The target was demethylmenaquinone methyltransferase from Nitrospirota, with the sequence MVRAERSPIHDQPEEAAKAVSTWSGQAREQAVQRMFTAIAGVYDLNNTLLSFGLHHHWKRLTASYVPTVTNGRALDIGAGTADLALLIEPKMGREGHVIASDLNHAMLAEGLRKVTGRGLRDRITCLQANAEQLGFPDETFHAVTTGFCMRNVGNLTQAFTEIRRVLRPGGRFVCLEFSRPAYGWLRGLYDWYSFRLLPWIGTKVARDRTGVYEYLPASIRTFPDQERLATLLREAGFSRVEYRNLTGGIVAIHVATK
The starting binder was a nanobody, numbered here sequentially along the chain: QVQLQESGGGLVQAGGSLRLSCAASGRTLSTMFMGWFRQAPGKEREFVATILLIFGITYYTDSVKGRFTISRDNAKNTVYLQMNSLKPDDTAVYYCAAPNRATSKISNQDTYDYWGQGTQVTVSS

Structure prediction before any mutation:
Amino acid sequence: MVRAERSPIHDQPEEAAKAVSTWSGQAREQAVQRMFTAIAGVYDLNNTLLSFGLHHHWKRLTASYVPTVTNGRALDIGAGTADLALLIEPKMGREGHVIASDLNHAMLAEGLRKVTGRGLRDRITCLQANAEQLGFPDETFHAVTTGFCMRNVGNLTQAFTEIRRVLRPGGRFVCLEFSRPAYGWLRGLYDWYSFRLLPWIGTKVARDRTGVYEYLPASIRTFPDQERLATLLREAGFSRVEYRNLTGGIVAIHVATK
Amino acid sequence: QVQLQESGGGLVQAGGSLRLSCAASGRTLSTMFMGWFRQAPGKEREFVATILLIFGITYYTDSVKGRFTISRDNAKNTVYLQMNSLKPDDTAVYYCAAPNRATSKISNQDTYDYWGQGTQVTVSS
């Protein structure tokens, strides 16, 4: 018996968001890891499509919120191909160091090639880490950054607790992530692009079998909006939380101080 | 795939000093900590000291703070434990250890995957 289960296609943004929300804990981590392994070589292209090419500019602005310190220690979580880590490296001073961490080995390999090609292996170390259990002692870092990875984390509250734990007192967490556009027309336009055009491109052009072009937009819909994210950060114990909308609220930068 | 070799143990009188070395071979770039545990006769293995290799940040158990100093030579892939003002209670087999992955539980021996064979330190009264 064939039901009209295809009717979710017309409500795809809400249905996709609901499907993503049923992934939790280890199951979500495994599914996300398989997907990113499959696309590691084209990861920047996917971000460019979702951002219309603006993600490089957003990352530069995100890095500007990272304080300049002498002998600084910074952690970039979900570093992917290390773009944000490369931008924050100069902020850590001549003797400083950045750890570019990711759960996905294929992403780390791409990041290591980029770091090596820039001659920065003495300044940036790529290593595997889980945002929910970072594996660093208390108060290790002056700054922690994330760029477009927090929507993929299975337990967001646990990740924020870990991020606060590894920050020194007065340390700063800077989070760049897709958020809720401020205008209804902009939300509608971005939903059409994300849930109609991008999946079509994934099917016809990239011949995607992983589901990545459906997952990435859906993960944005399940992620907290600007105020909700700020509340979660305050509940995790950050003493000061501010945010800035970019591109009409399509993305936001949150800055949280320990 | 990481092999750890301790050296520098021996017999020393109370109040004396001894320097232990731990050389790593076959090390991958994923090794973040190298440290020391010790086991006295009839007792459980206990944490002594560890160093976060990238940053040189050191961690010590309370009973050795101010007396023991852990240091590193990353060029030689070697970690040192300088033990000063030794007491008979410091008598133990000292083990070098390293985890396979990052850990926040630096004093928990279960998080360390690679172990040396141990070196005996005996402090006579």
Every effect on binding described below was inferred from computed models of the complex and how favorable their interfaces appeared; none was measured, and whether any candidate truly binds is unknown.

### Candidate 1: positions 32, 101 and 104

According to the structural model, methionine 32 to alanine in CDR1, with arginine 101 to phenylalanine and serine 104 to arginine in CDR3, greatly increased binding relative to the reference, here the starting design. All three edits were carried forward. Binder Met32 had lain against target Leu127 and Phe136, whereas Ala32 only grazed Leu127. Arg101 had no lasting contact, but Phe101 rested on target Leu103, Gln128 and Ala129. Ser104 had made only slight contacts; Arg104 formed a salt bridge with target Glu162, although it also lay near the like-charged Arg165. The binder shifted on the surface, and Leu29 came to sit against His105 and Leu108. The new nonpolar contacts and the pairing of opposite charges probably contributed, but the three edits were not separated.

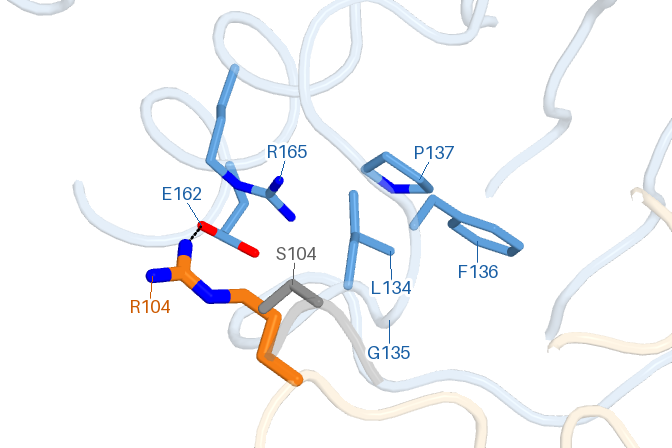
Close-up of serine 104 to arginine, with the old side chain in gray, the new one in orange and target residues, including Glu162 and Arg165, in blue. Each close-up shows one of several predicted models, with close polar atoms joined by dashes; the discussion ignores those that don't recur across predictions.

### Candidate 2: position 54

The isoleucine 54 to valine mutant was predicted to bind the target more avidly than the reference, and it became the new reference. This CDR2 residue was the only one changed, so the gain belongs to it. In the model, Ile54 had touched target His97 alone, while Val54 lay against His97, Ile99 and Thr125. A hydrogen bond from binder Thr103 to target Gln133 was lost in the process. The smaller nonpolar side chain perhaps suited this patch better, since it reached more of the patch despite its size.

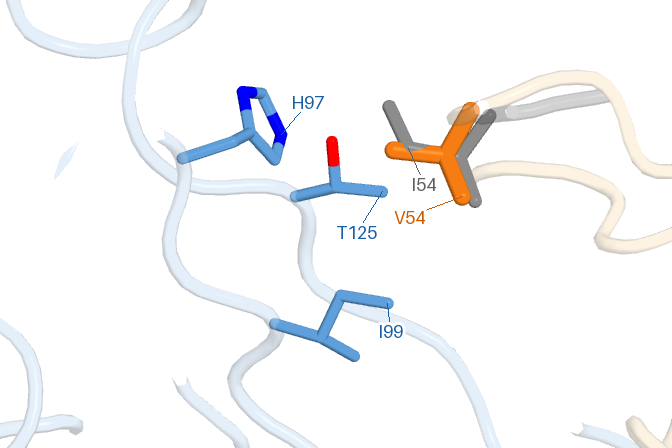
Close-up of isoleucine 54 to valine, with target His97, Ile99 and Thr125.

### Candidate 3: positions 54 and 104

Due to valine 54 to isoleucine and arginine 104 to serine, the interaction was predicted to be severely undermined, and the reference stood. Ile54 kept its contacts with target His97 and Ile99 but lost Thr125. Ser104 gave up the salt bridge with Glu162 and merely brushed Gln133, Leu134 and Gly135. A backbone hydrogen bond between binder Ala102 and target Gly135 also disappeared. The first edit simply undid the previous improvement, which had been smaller than this loss, so the missing charge at position 104 probably accounted for much of the difference.

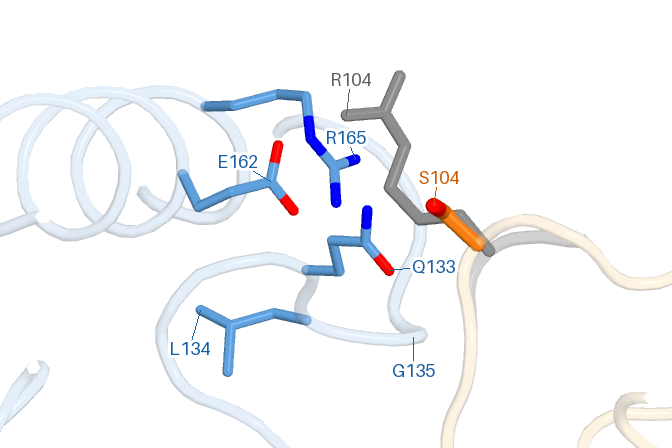
Close-up of arginine 104 to serine, with target residues including Glu162 and Arg165.

### Candidate 4: positions 30, 52 and 104

With serine 30 to glutamate, leucine 52 to asparagine and arginine 104 to histidine swapped in, the binder ended up, by prediction, far weaker than the reference and was set aside. In the reference, the backbone of Ser30 was hydrogen-bonded to that of target Cys126, Leu52 lay against Phe136, and Arg104 held Glu162 through its salt bridge. The model could not place the edited binder reliably, so no new contacts can be described. Nor can the loss be assigned to any one of the three edits.

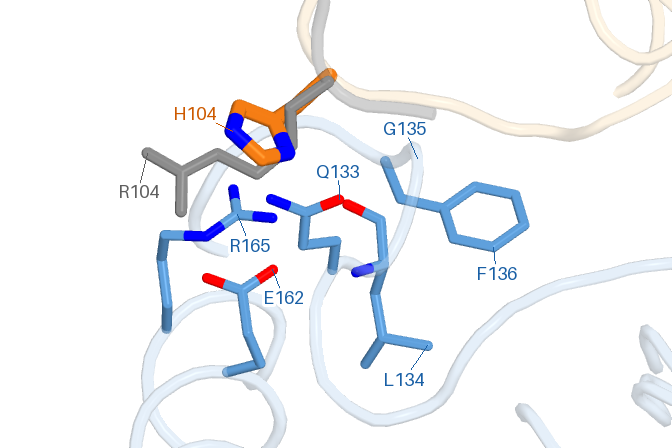
Close-up of arginine 104 to histidine, with target residues including Glu162 and Arg165.

### Candidate 5: positions 100, 101 and 104

According to the structural model, asparagine 100 to glycine, phenylalanine 101 to aspartate and arginine 104 to serine, all in CDR3, greatly decreased binding to the target. The reference was retained. Position 100 made the same slight contact with target Gln128 before and after. Asp101 kept Gln128 but lost Leu103 and Ala129, and Ser104 no longer paired with Glu162. The binder also shifted, separating Leu29 from target Leu108. A charged, smaller side chain was probably a poor replacement for phenylalanine beside Leu103 and Ala129, though the share of each edit remains unknown.

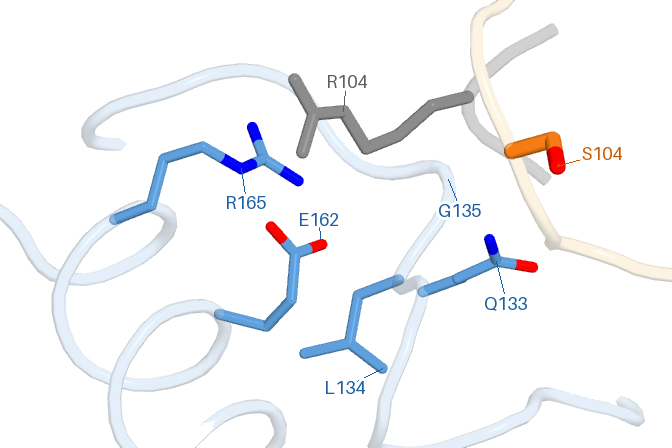
Close-up of arginine 104 to serine, with target residues including Gln133 and Glu162.

### Candidate 6: positions 27, 33 and 59

The mutant carrying arginine 27 to leucine, phenylalanine 33 to isoleucine and tyrosine 59 to phenylalanine was predicted to bind the target far less avidly than the reference, which therefore stood. The contacts do not explain this. Residue 27 in CDR1 had no lasting target contact in either model, residue 33 grazed target Gly135 in both, and residue 59 in CDR2 grazed Pro137 in both. The edits were not tested separately.

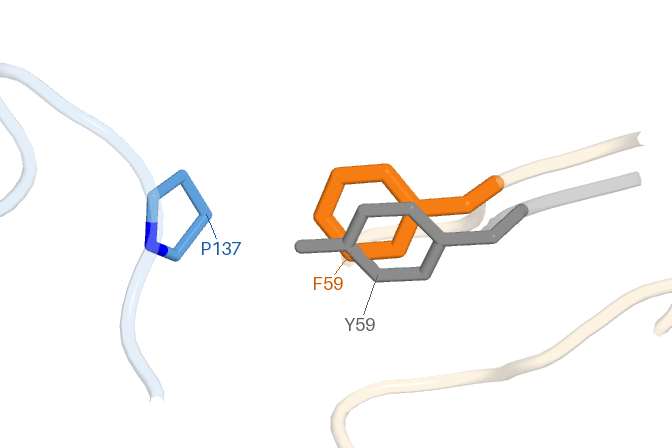
Close-up of tyrosine 59 to phenylalanine, with target Pro137.

### Candidate 7: position 109

Due to glutamine 109 to proline, the interaction was predicted to be essentially undisturbed, and the reference was kept. This CDR3 residue had no lasting target contact before or after the edit, which probably explains why the exchange mattered so little. Elsewhere, the model lost the contact between binder Leu52 and target Phe136, together with the backbone hydrogen bond between Ala102 and Gly135, yet the overall prediction hardly moved.

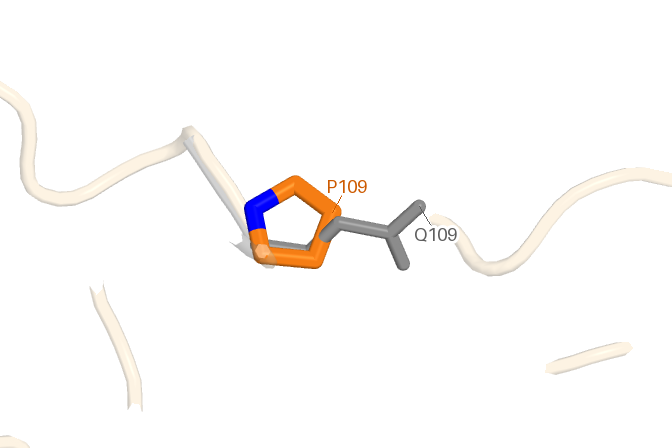
Close-up of glutamine 109 to proline, with no target residue near enough to be drawn.

### Candidate 8: position 29

With leucine 29 to aspartate swapped in, the binder ended up, by prediction, much weaker than the reference, and the edit was not kept. As the only change, it accounts for the loss. Leu29 in CDR1 had rested on target His105 and Leu108. Asp29 turned instead to Leu112 and Arg121, forming a salt bridge with the latter, while Ala32 gained contact with Leu127. The new charge pair evidently did not compensate in the model, perhaps because a nonpolar contact had been exchanged for a charged group.

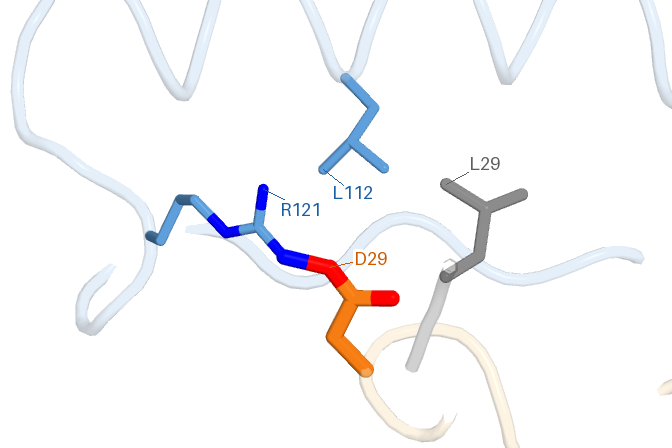
Close-up of leucine 29 to aspartate, the old binder laid onto the new pose, with target Leu112 and Arg121.

### Candidate 9: positions 28, 59 and 100

According to the structural model, threonine 28 to asparagine, tyrosine 59 to phenylalanine and asparagine 100 to glutamate decreased binding to the target, and the reference stayed in place. The contacts changed little. Thr28 had grazed target His105 and Leu112, and Asn28 grazed Leu112 and Arg121. Residue 59 still brushed Pro137, and residue 100 still brushed Gln128. These small differences do not account for the loss, nor do they show which edit caused it.

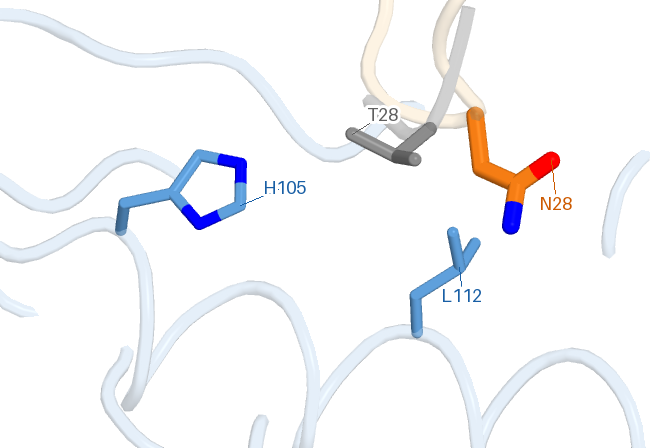
Close-up of threonine 28 to asparagine, with target His105 and Leu112.

### Candidate 10: positions 55 and 103

The mutant carrying phenylalanine 55 to glutamate and threonine 103 to serine was predicted to bind the target far less avidly than the reference, so neither edit was adopted. Phe55 in CDR2 had lain against target Arg73, Ile99, Thr140 and Phe141; Glu55 had no lasting contact. Thr103 had only grazed Gln133 and Gly135, and Ser103 lost even that. The binder moved, and the salt bridge between Arg104 and Glu162 was among the contacts lost. Replacing a large aromatic group with a charged one probably removed an important nonpolar contact, although the edits were made together.

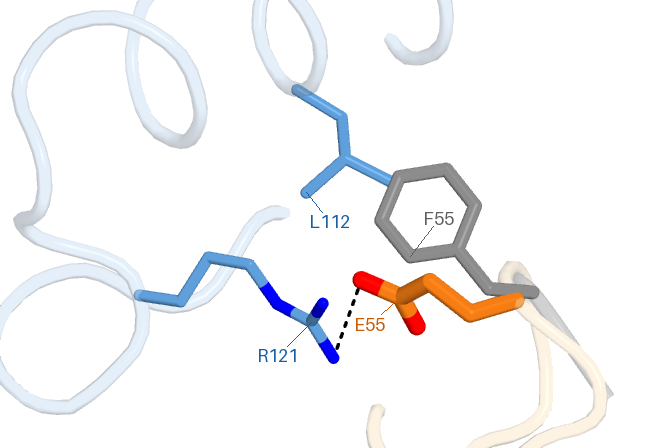
Close-up of phenylalanine 55 to glutamate, the old binder laid onto the new pose, with target Leu112 and Arg121.

### Candidate 11: positions 55 and 102

Due to phenylalanine 55 to isoleucine and alanine 102 to glycine, the interaction was predicted to be severely undermined, and the reference was retained. Before the edits, Phe55 covered target Arg73, Ile99, Thr140 and Phe141, while the backbone of Ala102 was hydrogen-bonded to Gln128 and Gly135. The edited complex had no trustworthy placement, so the fate of these contacts is unknown and the two edits cannot be told apart.

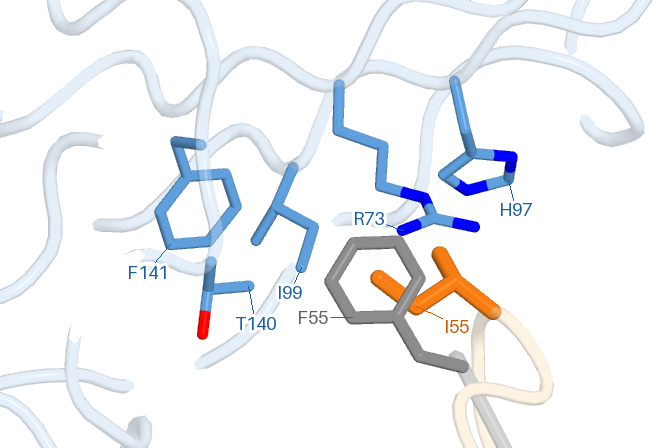
Close-up of phenylalanine 55 to isoleucine, with target residues including Arg73, Ile99 and Phe141.

### Candidate 12: positions 29, 57 and 109

With leucine 29 to phenylalanine, isoleucine 57 to glutamate and glutamine 109 to proline swapped in, the binder ended up, by prediction, weaker than the reference, which was left unchanged. Phe29 touched the same target residues as Leu29, His105 and Leu108. In CDR2, Ile57 had rested on Pro137, whereas Glu57 formed a salt bridge with Arg73. Residue 109 again stayed clear of the target. Since its edit had been neutral alone, the loss more likely arose from position 29, position 57 or both.

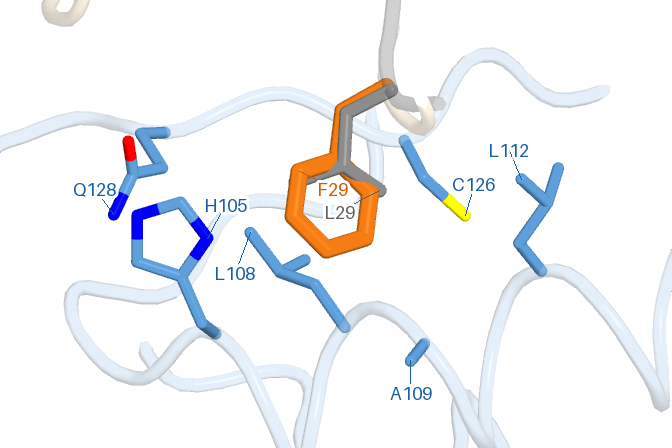
Close-up of leucine 29 to phenylalanine, with target residues including His105 and Leu108.

### Candidate 13: positions 29 and 31

According to the structural model, leucine 29 to valine and threonine 31 to isoleucine, both in CDR1, increased binding to the target, and the pair was carried into a new reference. Val29 kept the contacts of Leu29 with target His105 and Leu108, and residue 31 had no lasting target contact in either form. The listed contacts therefore do not explain the gain, which belongs to the pair rather than to either edit.

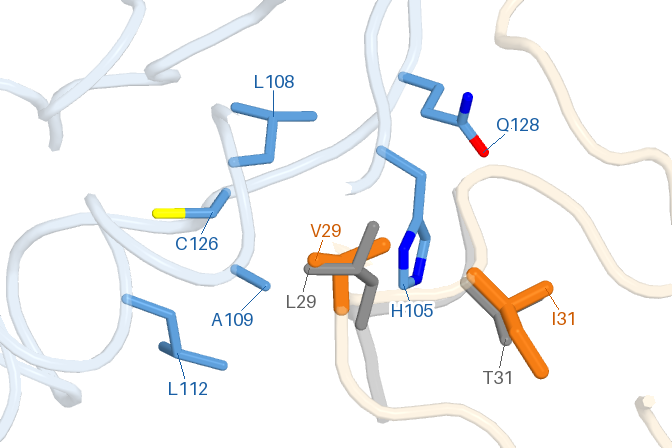
Close-up of leucine 29 to valine and threonine 31 to isoleucine, with target residues including His105 and Leu108.

### Candidate 14: positions 33 and 53

The mutant carrying phenylalanine 33 to tyrosine and leucine 53 to tryptophan was predicted to bind the target about as well as the reference, and the reference was not replaced. Phe33 had lain against target Gly135; the side chain of Tyr33 instead made a hydrogen bond to the backbone of Gly135. Residue 53 had no lasting contact in either form. Leu52 gained Pro137 as Ile57 lost it, and the backbone hydrogen bond between Ala102 and Gly135 disappeared. These gains and losses may have roughly cancelled.

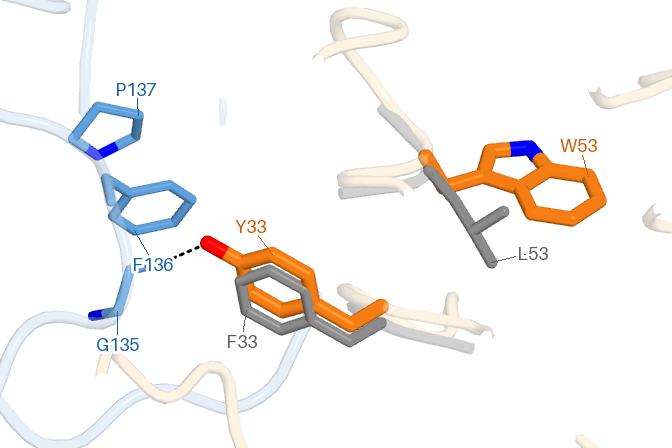
Close-up of phenylalanine 33 to tyrosine and leucine 53 to tryptophan, with target Gly135, Phe136 and Pro137.

### The final design

The best design overall was the reference established by candidate 13, which was predicted to bind far better than the starting nanobody. It carried alanine 32, phenylalanine 101, arginine 104, valine 54, valine 29 and isoleucine 31: QVQLQESGGGLVQAGGSLRLSCAASGRTVSIAFMGWFRQAPGKEREFVATILLVFGITYYTDSVKGRFTISRDNAKNTVYLQMNSLKPDDTAVYYCAAPNFATRKISNQDTYDYWGQGTQVTVSS

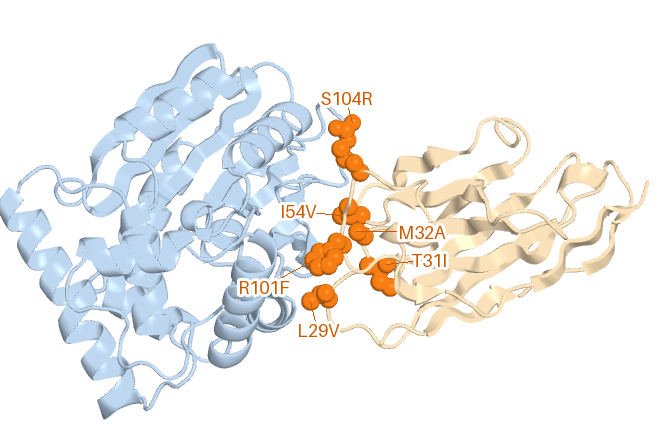
The whole final complex, with the target in pale blue, the binder in pale orange and the side chains that differ from the start shown as orange spheres.

### What this target wants from a binder

The predictions favored a largely nonpolar interface anchored by one charge pair. At position 29, they favored a compact aliphatic side chain against target His105 and Leu108: aspartate alone was strongly unfavorable, while the preference for valine rests on a paired edit. At position 54, valine was favored over isoleucine beside His97, Ile99 and Thr125. Position 55 appeared to need phenylalanine, as glutamate and isoleucine both occurred in much weaker candidates, though never alone.

In CDR3, phenylalanine 101 suited Leu103, Gln128 and Ala129, and arginine 104 suited Glu162 despite the nearby Arg165. Replacements at these positions accompanied large predicted losses, always alongside other edits. The backbones of Ser30 and Ala102 contributed hydrogen bonds to Cys126 and to Gln128 and Gly135, respectively. Leu52 and Ile57 offered nonpolar contacts to Phe136 and Pro137, and polar or charged replacements there appeared only in weaker combinations.

Position 33 accepted tyrosine when tryptophan 53 was also present, and position 109 tolerated proline. The role of Tyr59 remained unresolved. Overall, the predictions advise against placing acidic groups where the binder meets nonpolar surface, even when a new salt bridge seems to be on offer, and against giving up the arginine that faces Glu162.